Student: The target is archaeal small ribosomal subunit protein eS17: MGNIRTSFVKRLARELVETHQGVFTADFEENKKLVMEHSTVSTKHLRNKIAGYVTRIVRLEQTQQ

The starting nanobody, numbered sequentially, is: QVQLVESGGGLVQPRGSLRLSCAASGFTFSKYPFSWYRQAPGKEREMVSTILRSGDDTNYSDSVKGRFTISRDNAKNTVYLHMNSLKPEDTAVYYCNAWLSRSTPWGQGTQVTVSS

Modelled complex:
């Protein structure tokens, strides 16, 4: 998918965090590997975008506790 | 066991239509986003459409946008791909897959052939 909307990727990332409780961390490099292992990501570019938003979500959740 | 079974493929004329189905079992269908993929001979598998859990949020690759519609029926554990205005370049084996917490095996896929 070359031109995936940013808003869609953000919502997809939130769904993944919500459905994969306890899987993702605050470490971007670790989350890149975890997205690949826990999803059907078709490209490296998409994997990296999802991992970025997942990392941001996890970091925000940790600061709000 | 997680199982995904694609169906609805066939041979169609250009500008024709098909509806593909993906029957899912072995997990809680309504909790996960789904994607349709396709793979033409000699090419890598590519993602063509994604649908989020509610069914209201969808995305399409540029090559199919405006022609294909993804939908889901959470009561029937089924994802659909309505394909309109088919072209010879849409010829491929089509697969569905879920965004699960563990890797899912690919199904056998369903062949779509658009005659030239």
């Amino acid at each position: 998918m070359g031109n995936i909307r940013t808003s869609f990727v953000k919502r997809l990332a939130r769904e993944l965090v919500e459905t994969h409780q306890g899987v993702f961390t605050a470490d971007f490099e670790e989350n890149k590997k975890l997205v690949m292992e826990h999803s059907t990501v078709s490209t490296k570019h998409l994997r990296n975008k999802i991992a970025g938003y997942v990392t941001r979500i996890v970091r925000l959740e940790q600061t709000q506790q | 066991q997680v199982q995904l079974v694609e169906s609805g493929g066939g041979l169609v004329q250009p500008r024709g239509s098909l509806r593909l189905s993906c029957a899912a079992s072995g997990f809680t269908f309504s909790k996960y986003p789904f994607s349709w993929y396709r793979q033409a001979p000699g090419k890598e598998r590519e993602m063509v459409s994604t649908i989020l859990r509610s069914g209201d949020d969808t995305n399409y690759s540029d090559s199919v946008k405006g022609r294909f519609t993804i939908s889901r029926d959470n009561a029937k554990n089924t994802v659909y791909l309505h394909m309109n205005s088919l072209k010879p370049e849409d010829t491929a084996v089509y697969y569905c897959n879920a965004w699960l917490s563990r890797s899912t095996p690919w199904g056998q896929g369903t062949q779509v052939t658009v005659s030239s």

Tutor: All structures and outcomes here come from a model's predictions of the interface, not from measurements.

Student: What does K31→R do in the binder's CDR1?

Tutor: K31 only grazes target T19. The mutant scores level with the starting design, which remains the parent. Arginine stays just as peripheral.

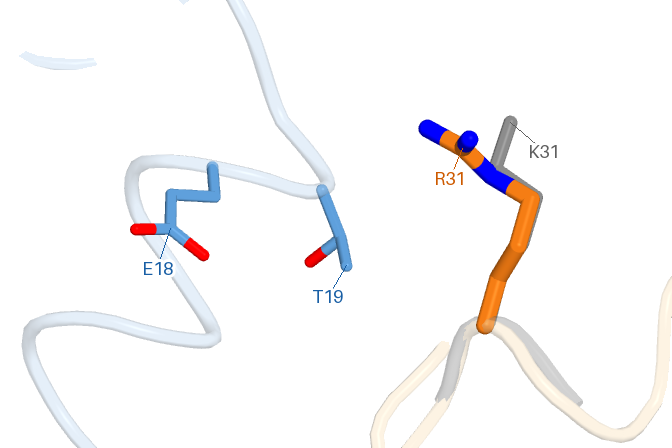
K31→R near target E18 and T19, with the old side chain gray, the new one orange and target residues blue. Dashes in these pictures mark polar contacts in a single prediction; the text follows the consensus of the predictions, so the two can differ.

Student: And W99→E in CDR3?

Tutor: W99 rests against target L12, L16, S39, V41 and I50. Predicted affinity decreases. Glutamate hydrogen-bonds to target S39 and T40, probably a poor exchange for covering that largely hydrophobic patch.

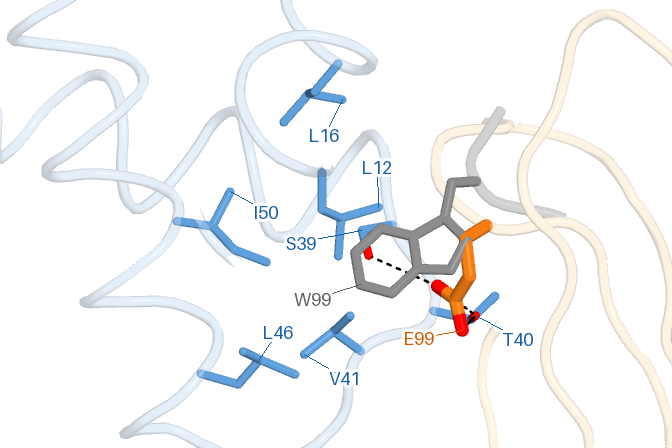
W99→E among target L12, L16, S39, T40, V41 and I50.

Student: What about P33→S in CDR1?

Tutor: The proline lies against target L12 and E15. This mutant comes out ahead in the prediction and becomes the parent. Serine hydrogen-bonds to E15 through both side chain and backbone, plausibly helping because proline has neither a hydroxyl nor an amide hydrogen. Binder R53 loses its bonds to E15, while binder S54 and D56 engage target R11.

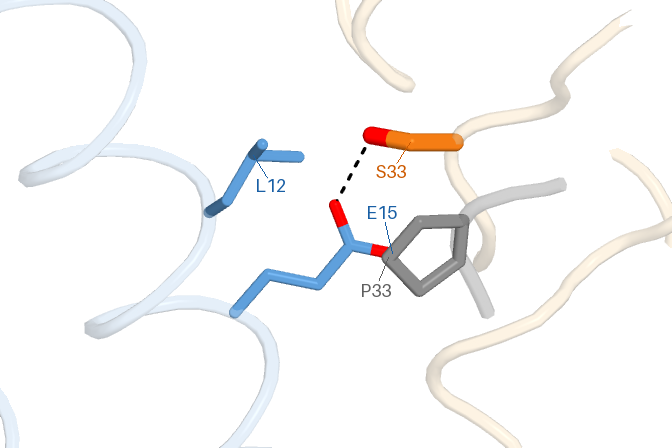
P33→S beside target L12 and E15.

Student: How does K31→Y fare?

Tutor: K31 now just brushes target E15. The mutant scores below the parent. Tyrosine only skims target E15 and T19, so the contacts don't explain the drop.

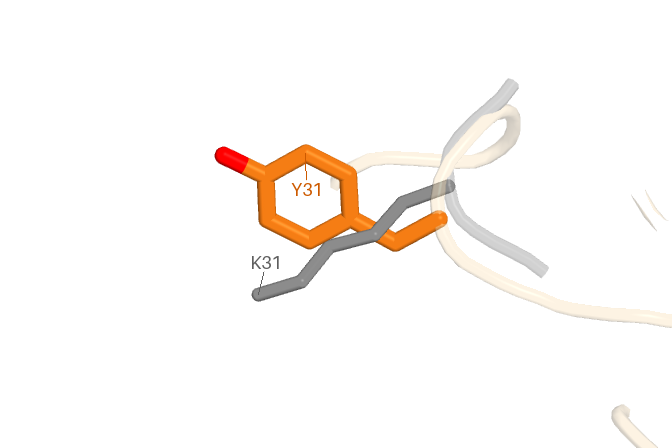
K31→Y, with no target residue close enough to draw.

Student: What happens with W99→I?

Tutor: In this parent, W99 touches target L12, T40, V41, L46 and I50, and pairs its backbone with T40's. The mutant is predicted to bind more tightly and is carried forward. Isoleucine keeps L12, V41 and the pairing, and binder A98 and I99 each add a backbone hydrogen bond to T40. A smaller hydrophobic side chain may let the backbone settle closer.

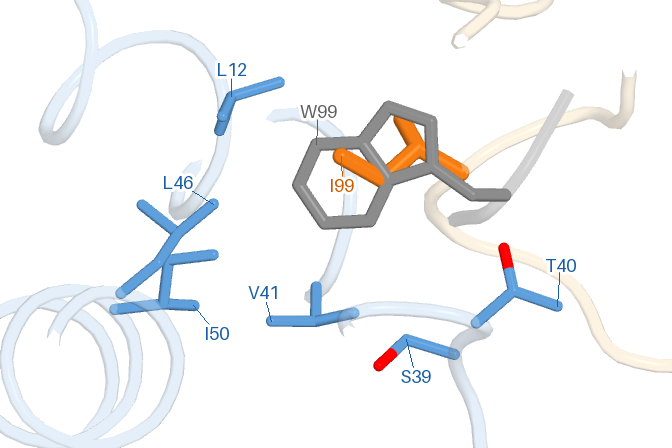
W99→I among target L12, T40, V41, L46 and I50.

Student: And S33→P + I99→V?

Tutor: S33 bonds to target E15, while I99 meets target L12, T40 and V41. Predicted affinity decreases sharply. Both new residues are left touching L12, without those hydrogen bonds to E15 and T40. Either loss could matter, and their shares can't be separated.

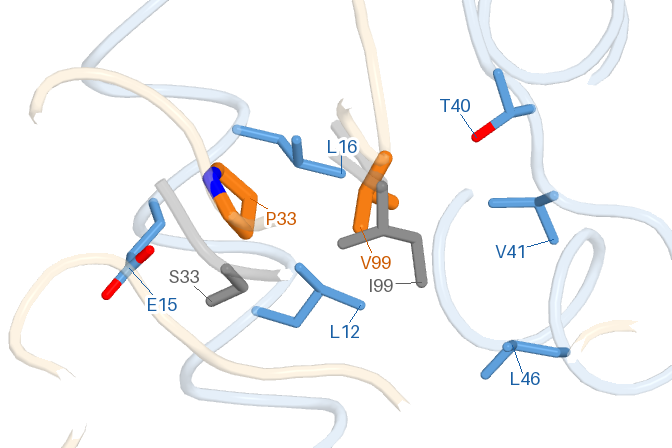
S33→P + I99→V near target L12, E15, T40 and V41.

Student: What does R102→I do in CDR3?

Tutor: R102 lies along target E37, H38 and S39, hydrogen-bonding to the S39 backbone. The mutant scores far below the parent. Isoleucine touches the same residues, but its side chain cannot donate that bond, suggesting that packing alone is insufficient here.

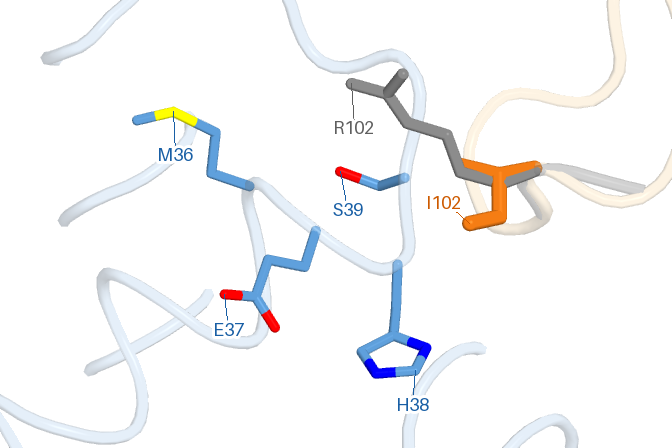
R102→I beside target M36, E37, H38 and S39.

Student: How about Y32→R + D57→E + N97→D, one change in each CDR?

Tutor: Y32 grazes target E15 and T19, D57 salt-bridges target R5 and touches F8, and N97 brushes target T40. The prediction is essentially unchanged, so the parent stays. R32 gains a salt bridge to E15, E57 bridges both R5 and target R11, and D97 hydrogen-bonds to T40. The cost of stripping water from these charges may offset the new bonds.

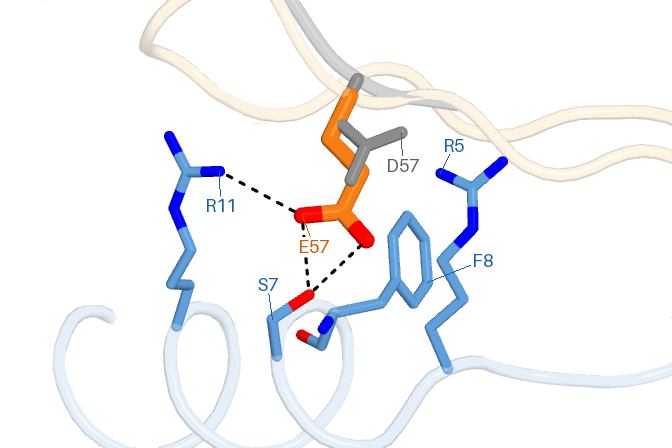
D57→E among target R5, S7, F8 and R11.

Student: And R53→D + T58→Q + R102→T?

Tutor: In CDR2, R53 touches target E15 and salt-bridges E18, and T58's backbone bonds to target R5. R102 holds the target's S39 backbone. This mutant is predicted to bind much more weakly. Those bonds disappear, and D53 puts a negative charge near E15. Repulsion probably contributes, though no change is isolated.

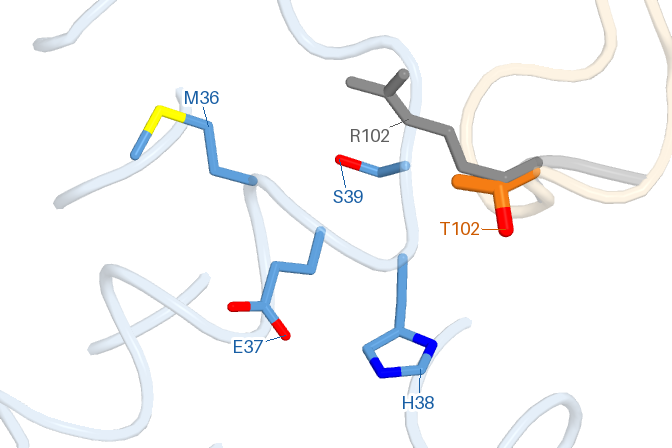
R102→T beside target M36, E37, H38 and S39.

Student: What comes of S54→Y in CDR2?

Tutor: S54 hydrogen-bonds to target R11. The mutant is inferior by the score. Tyrosine hardly engages R11, although binder D57 gains a salt bridge to it. The ring likely carries the hydroxyl too far out to replace serine's bond.

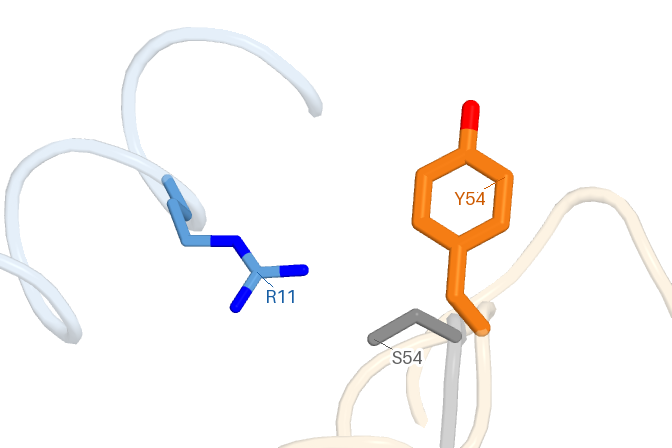
S54→Y beside target R11.

Student: What about R102→H?

Tutor: R102 spans target E37 to S39 and bonds to the S39 backbone. Histidine comes out behind in the prediction. It touches target H38 and bonds to the E37 backbone instead. Keeping a hydrogen bond may explain why it costs less than isoleucine, but it lacks arginine's reach.

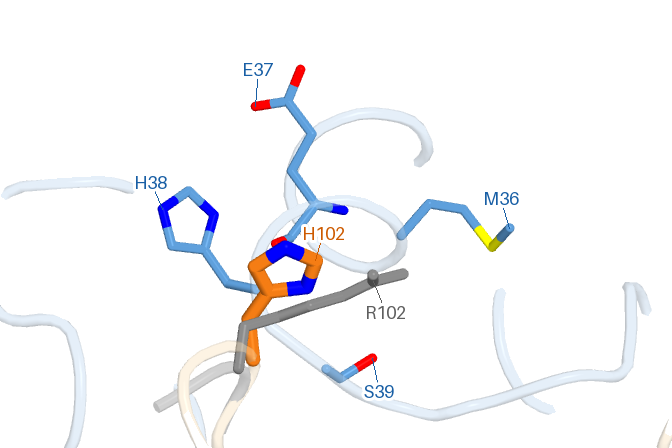
R102→H beside target M36, E37, H38 and S39.

Student: How does D57→N compare?

Tutor: D57 pairs with target R5 and leans on F8. Predicted affinity decreases greatly. Asparagine makes only glancing contacts, and binder S54 and T58 lose their bonds to target R11 and R5. Since its size is similar, the missing charge is the likely cause, consistent with glutamate being tolerated in the earlier combination.

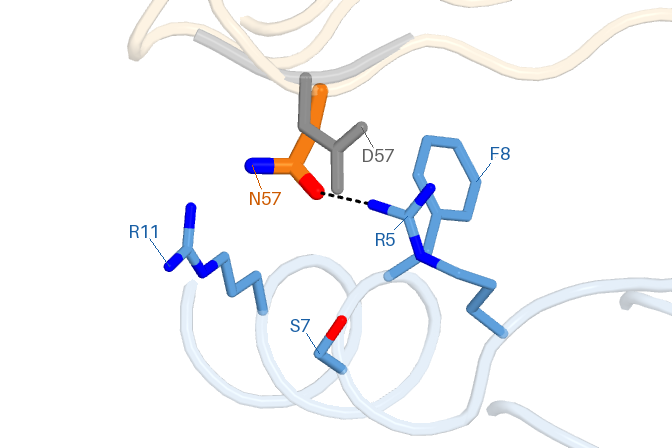
D57→N among target R5, S7, F8 and R11.

Student: And S33→K?

Tutor: S33 holds target E15 through side chain and backbone. The mutant falls far behind in the prediction. The model cannot place this binder reliably, so its contacts are unknown. Lysine's charge might seem to suit E15, but it may be too long to fit.

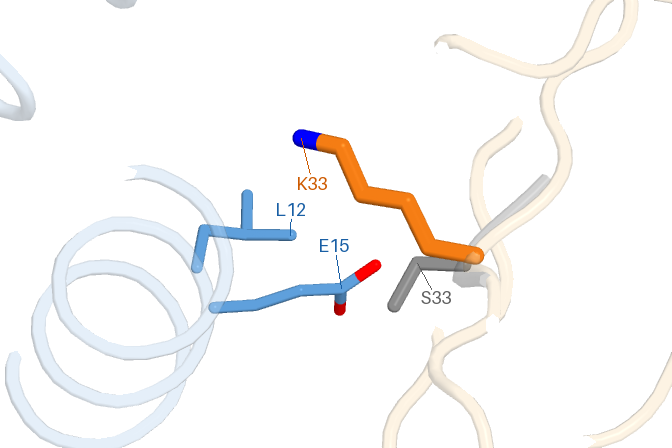
S33→K laid onto the parent's pose, beside target L12 and E15.

Student: What does T50→S + L52→F do in CDR2?

Tutor: Both residues sit against target F8, and L52 also reaches target R11 and L12. The mutant is far inferior by the score. Both replacements keep F8, but F52 misses L12, and binder I99 loses target V41. The reshaped surface probably fits less snugly, through either change or both.

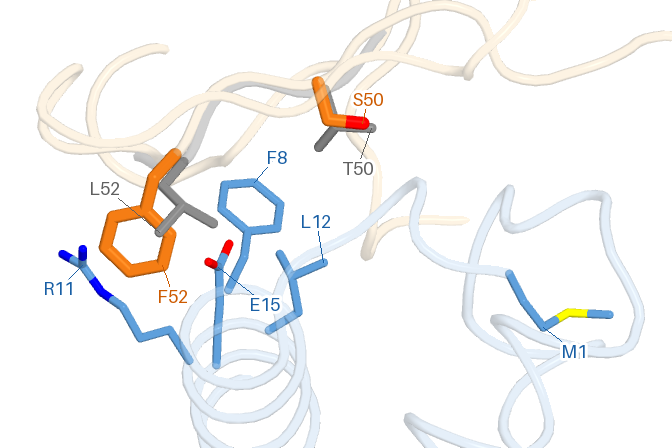
T50→S + L52→F near target F8, R11 and L12.

Student: How about F34→M + S101→E?

Tutor: F34 in CDR1 has no consistent target contact, and S101 in CDR3 skims target H20, H38, S39 and T40. Predicted affinity increases, making this the parent. E101 hydrogen-bonds to H20, and the backbones of binder E101 and R102 bond to that of H38. M34 still makes no lasting contact but might alter the binder's core, so neither change earns sole credit.

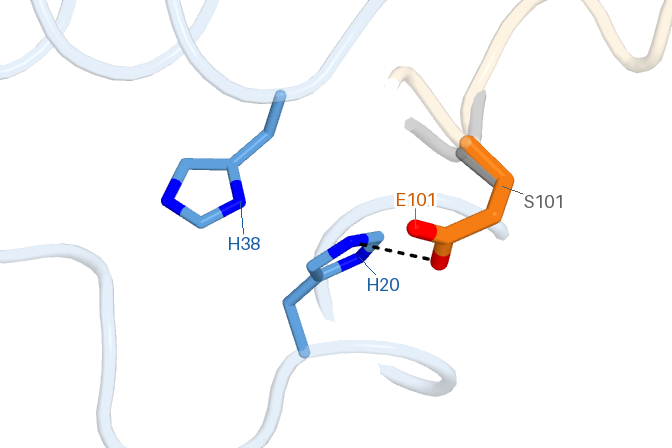
S101→E beside target H20 and H38.

Student: And T58→S?

Tutor: T58 bonds to target R5 through its backbone. The mutant scores about the same as the parent and is not kept. Serine preserves that bond, presumably because it needs no methyl group, though some contacts elsewhere fade.

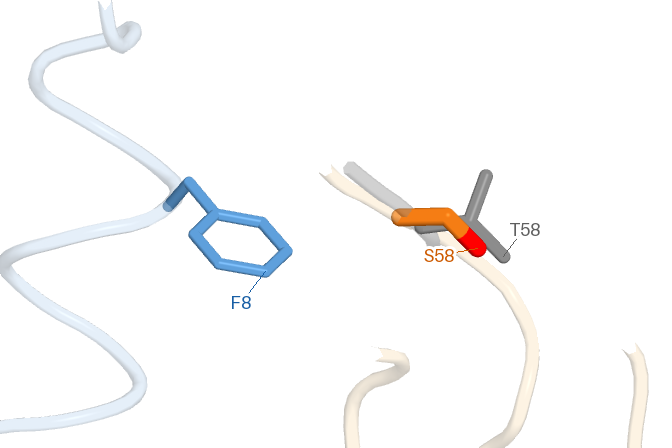
T58→S near target F8.

Student: What happens with K31→R + T58→S + T104→I?

Tutor: K31 grazes target E15 and T19, T58 bonds to target R5, and T104 in CDR3 has no regular target partner. The mutant scores above the parent and replaces it. R31 remains marginal, S58 keeps the bond, and I104 finds no partner either. Binder L100 gains a backbone bond to target H20, while binder I99 loses one to target T40, so the contacts offer no clear reason. The first two changes are neutral separately, which hints at I104 or a combined effect.

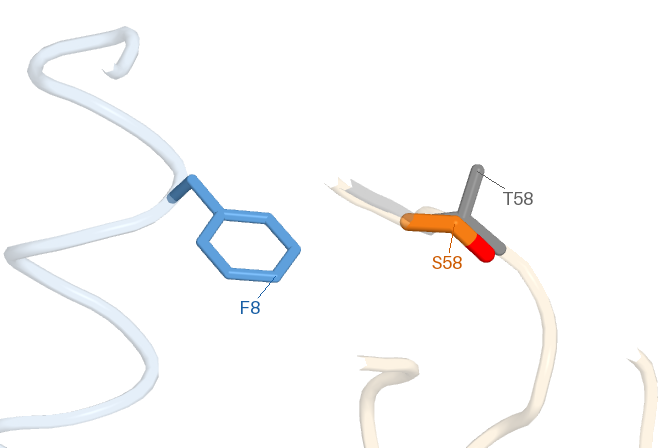
T58→S, part of this combination, near target F8.

Student: And S33→P + E101→S + I104→T?

Tutor: S33 bonds to target E15, E101 now only brushes target T19, H20, H38 and S39, and I104 stays off the interface. The mutant is predicted to bind far more weakly. P33 trades the E15 bonds for contact with target L12, S101 pairs backbones with H38, and T104 remains unengaged. Proline is a plausible cause, given the earlier single change at 33, but the others may contribute.

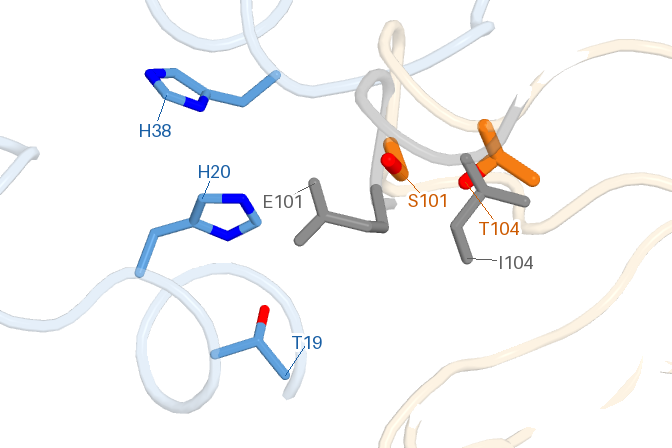
E101→S + I104→T, with target T19, H20 and H38.

Student: Which design is best overall?

Tutor: The one carrying K31→R + P33→S + F34→M + T58→S + W99→I + S101→E + T104→I. It scores far above the start, with a confidently predicted interface: QVQLVESGGGLVQPRGSLRLSCAASGFTFSRYSMSWYRQAPGKEREMVSTILRSGDDSNYSDSVKGRFTISRDNAKNTVYLHMNSLKPEDTAVYYCNAILERSIPWGQGTQVTVSS

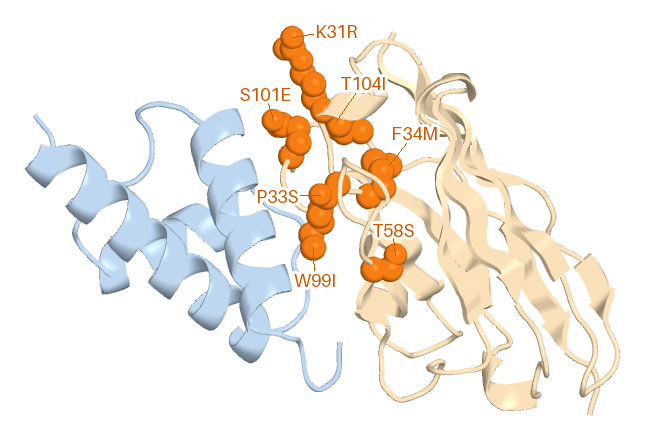
The final complex, with the target pale blue, the binder pale orange and changed side chains as orange spheres.

Student: What does this target want from a binder?

Tutor: The predictions favor a snug hydrophobic center. Binder T50, L52 and N59 surround target F8, and a medium-sized aliphatic residue, binder I99, covers target L12 and V41 while pairing backbones with T40. Binder framework residues Y37, M47 and W106 also meet the target's T40 to S42 loop.

Around that center, they favor well-placed polar groups on the binder: a small hydrogen-bond donor at 33 for target E15, a short hydroxyl side chain at 54 for target R11, a negative charge at 57 for target R5, and arginine at 102 for the target backbone around S39. Binder R53 appears to suit target E15 and E18, though that evidence comes from a combination.

They disfavor glutamate at binder position 99, proline or lysine at 33, tyrosine at 31 or 54, loss of charge at 57 and shorter side chains at 102. Extra salt bridges alone do not guarantee higher predicted affinity.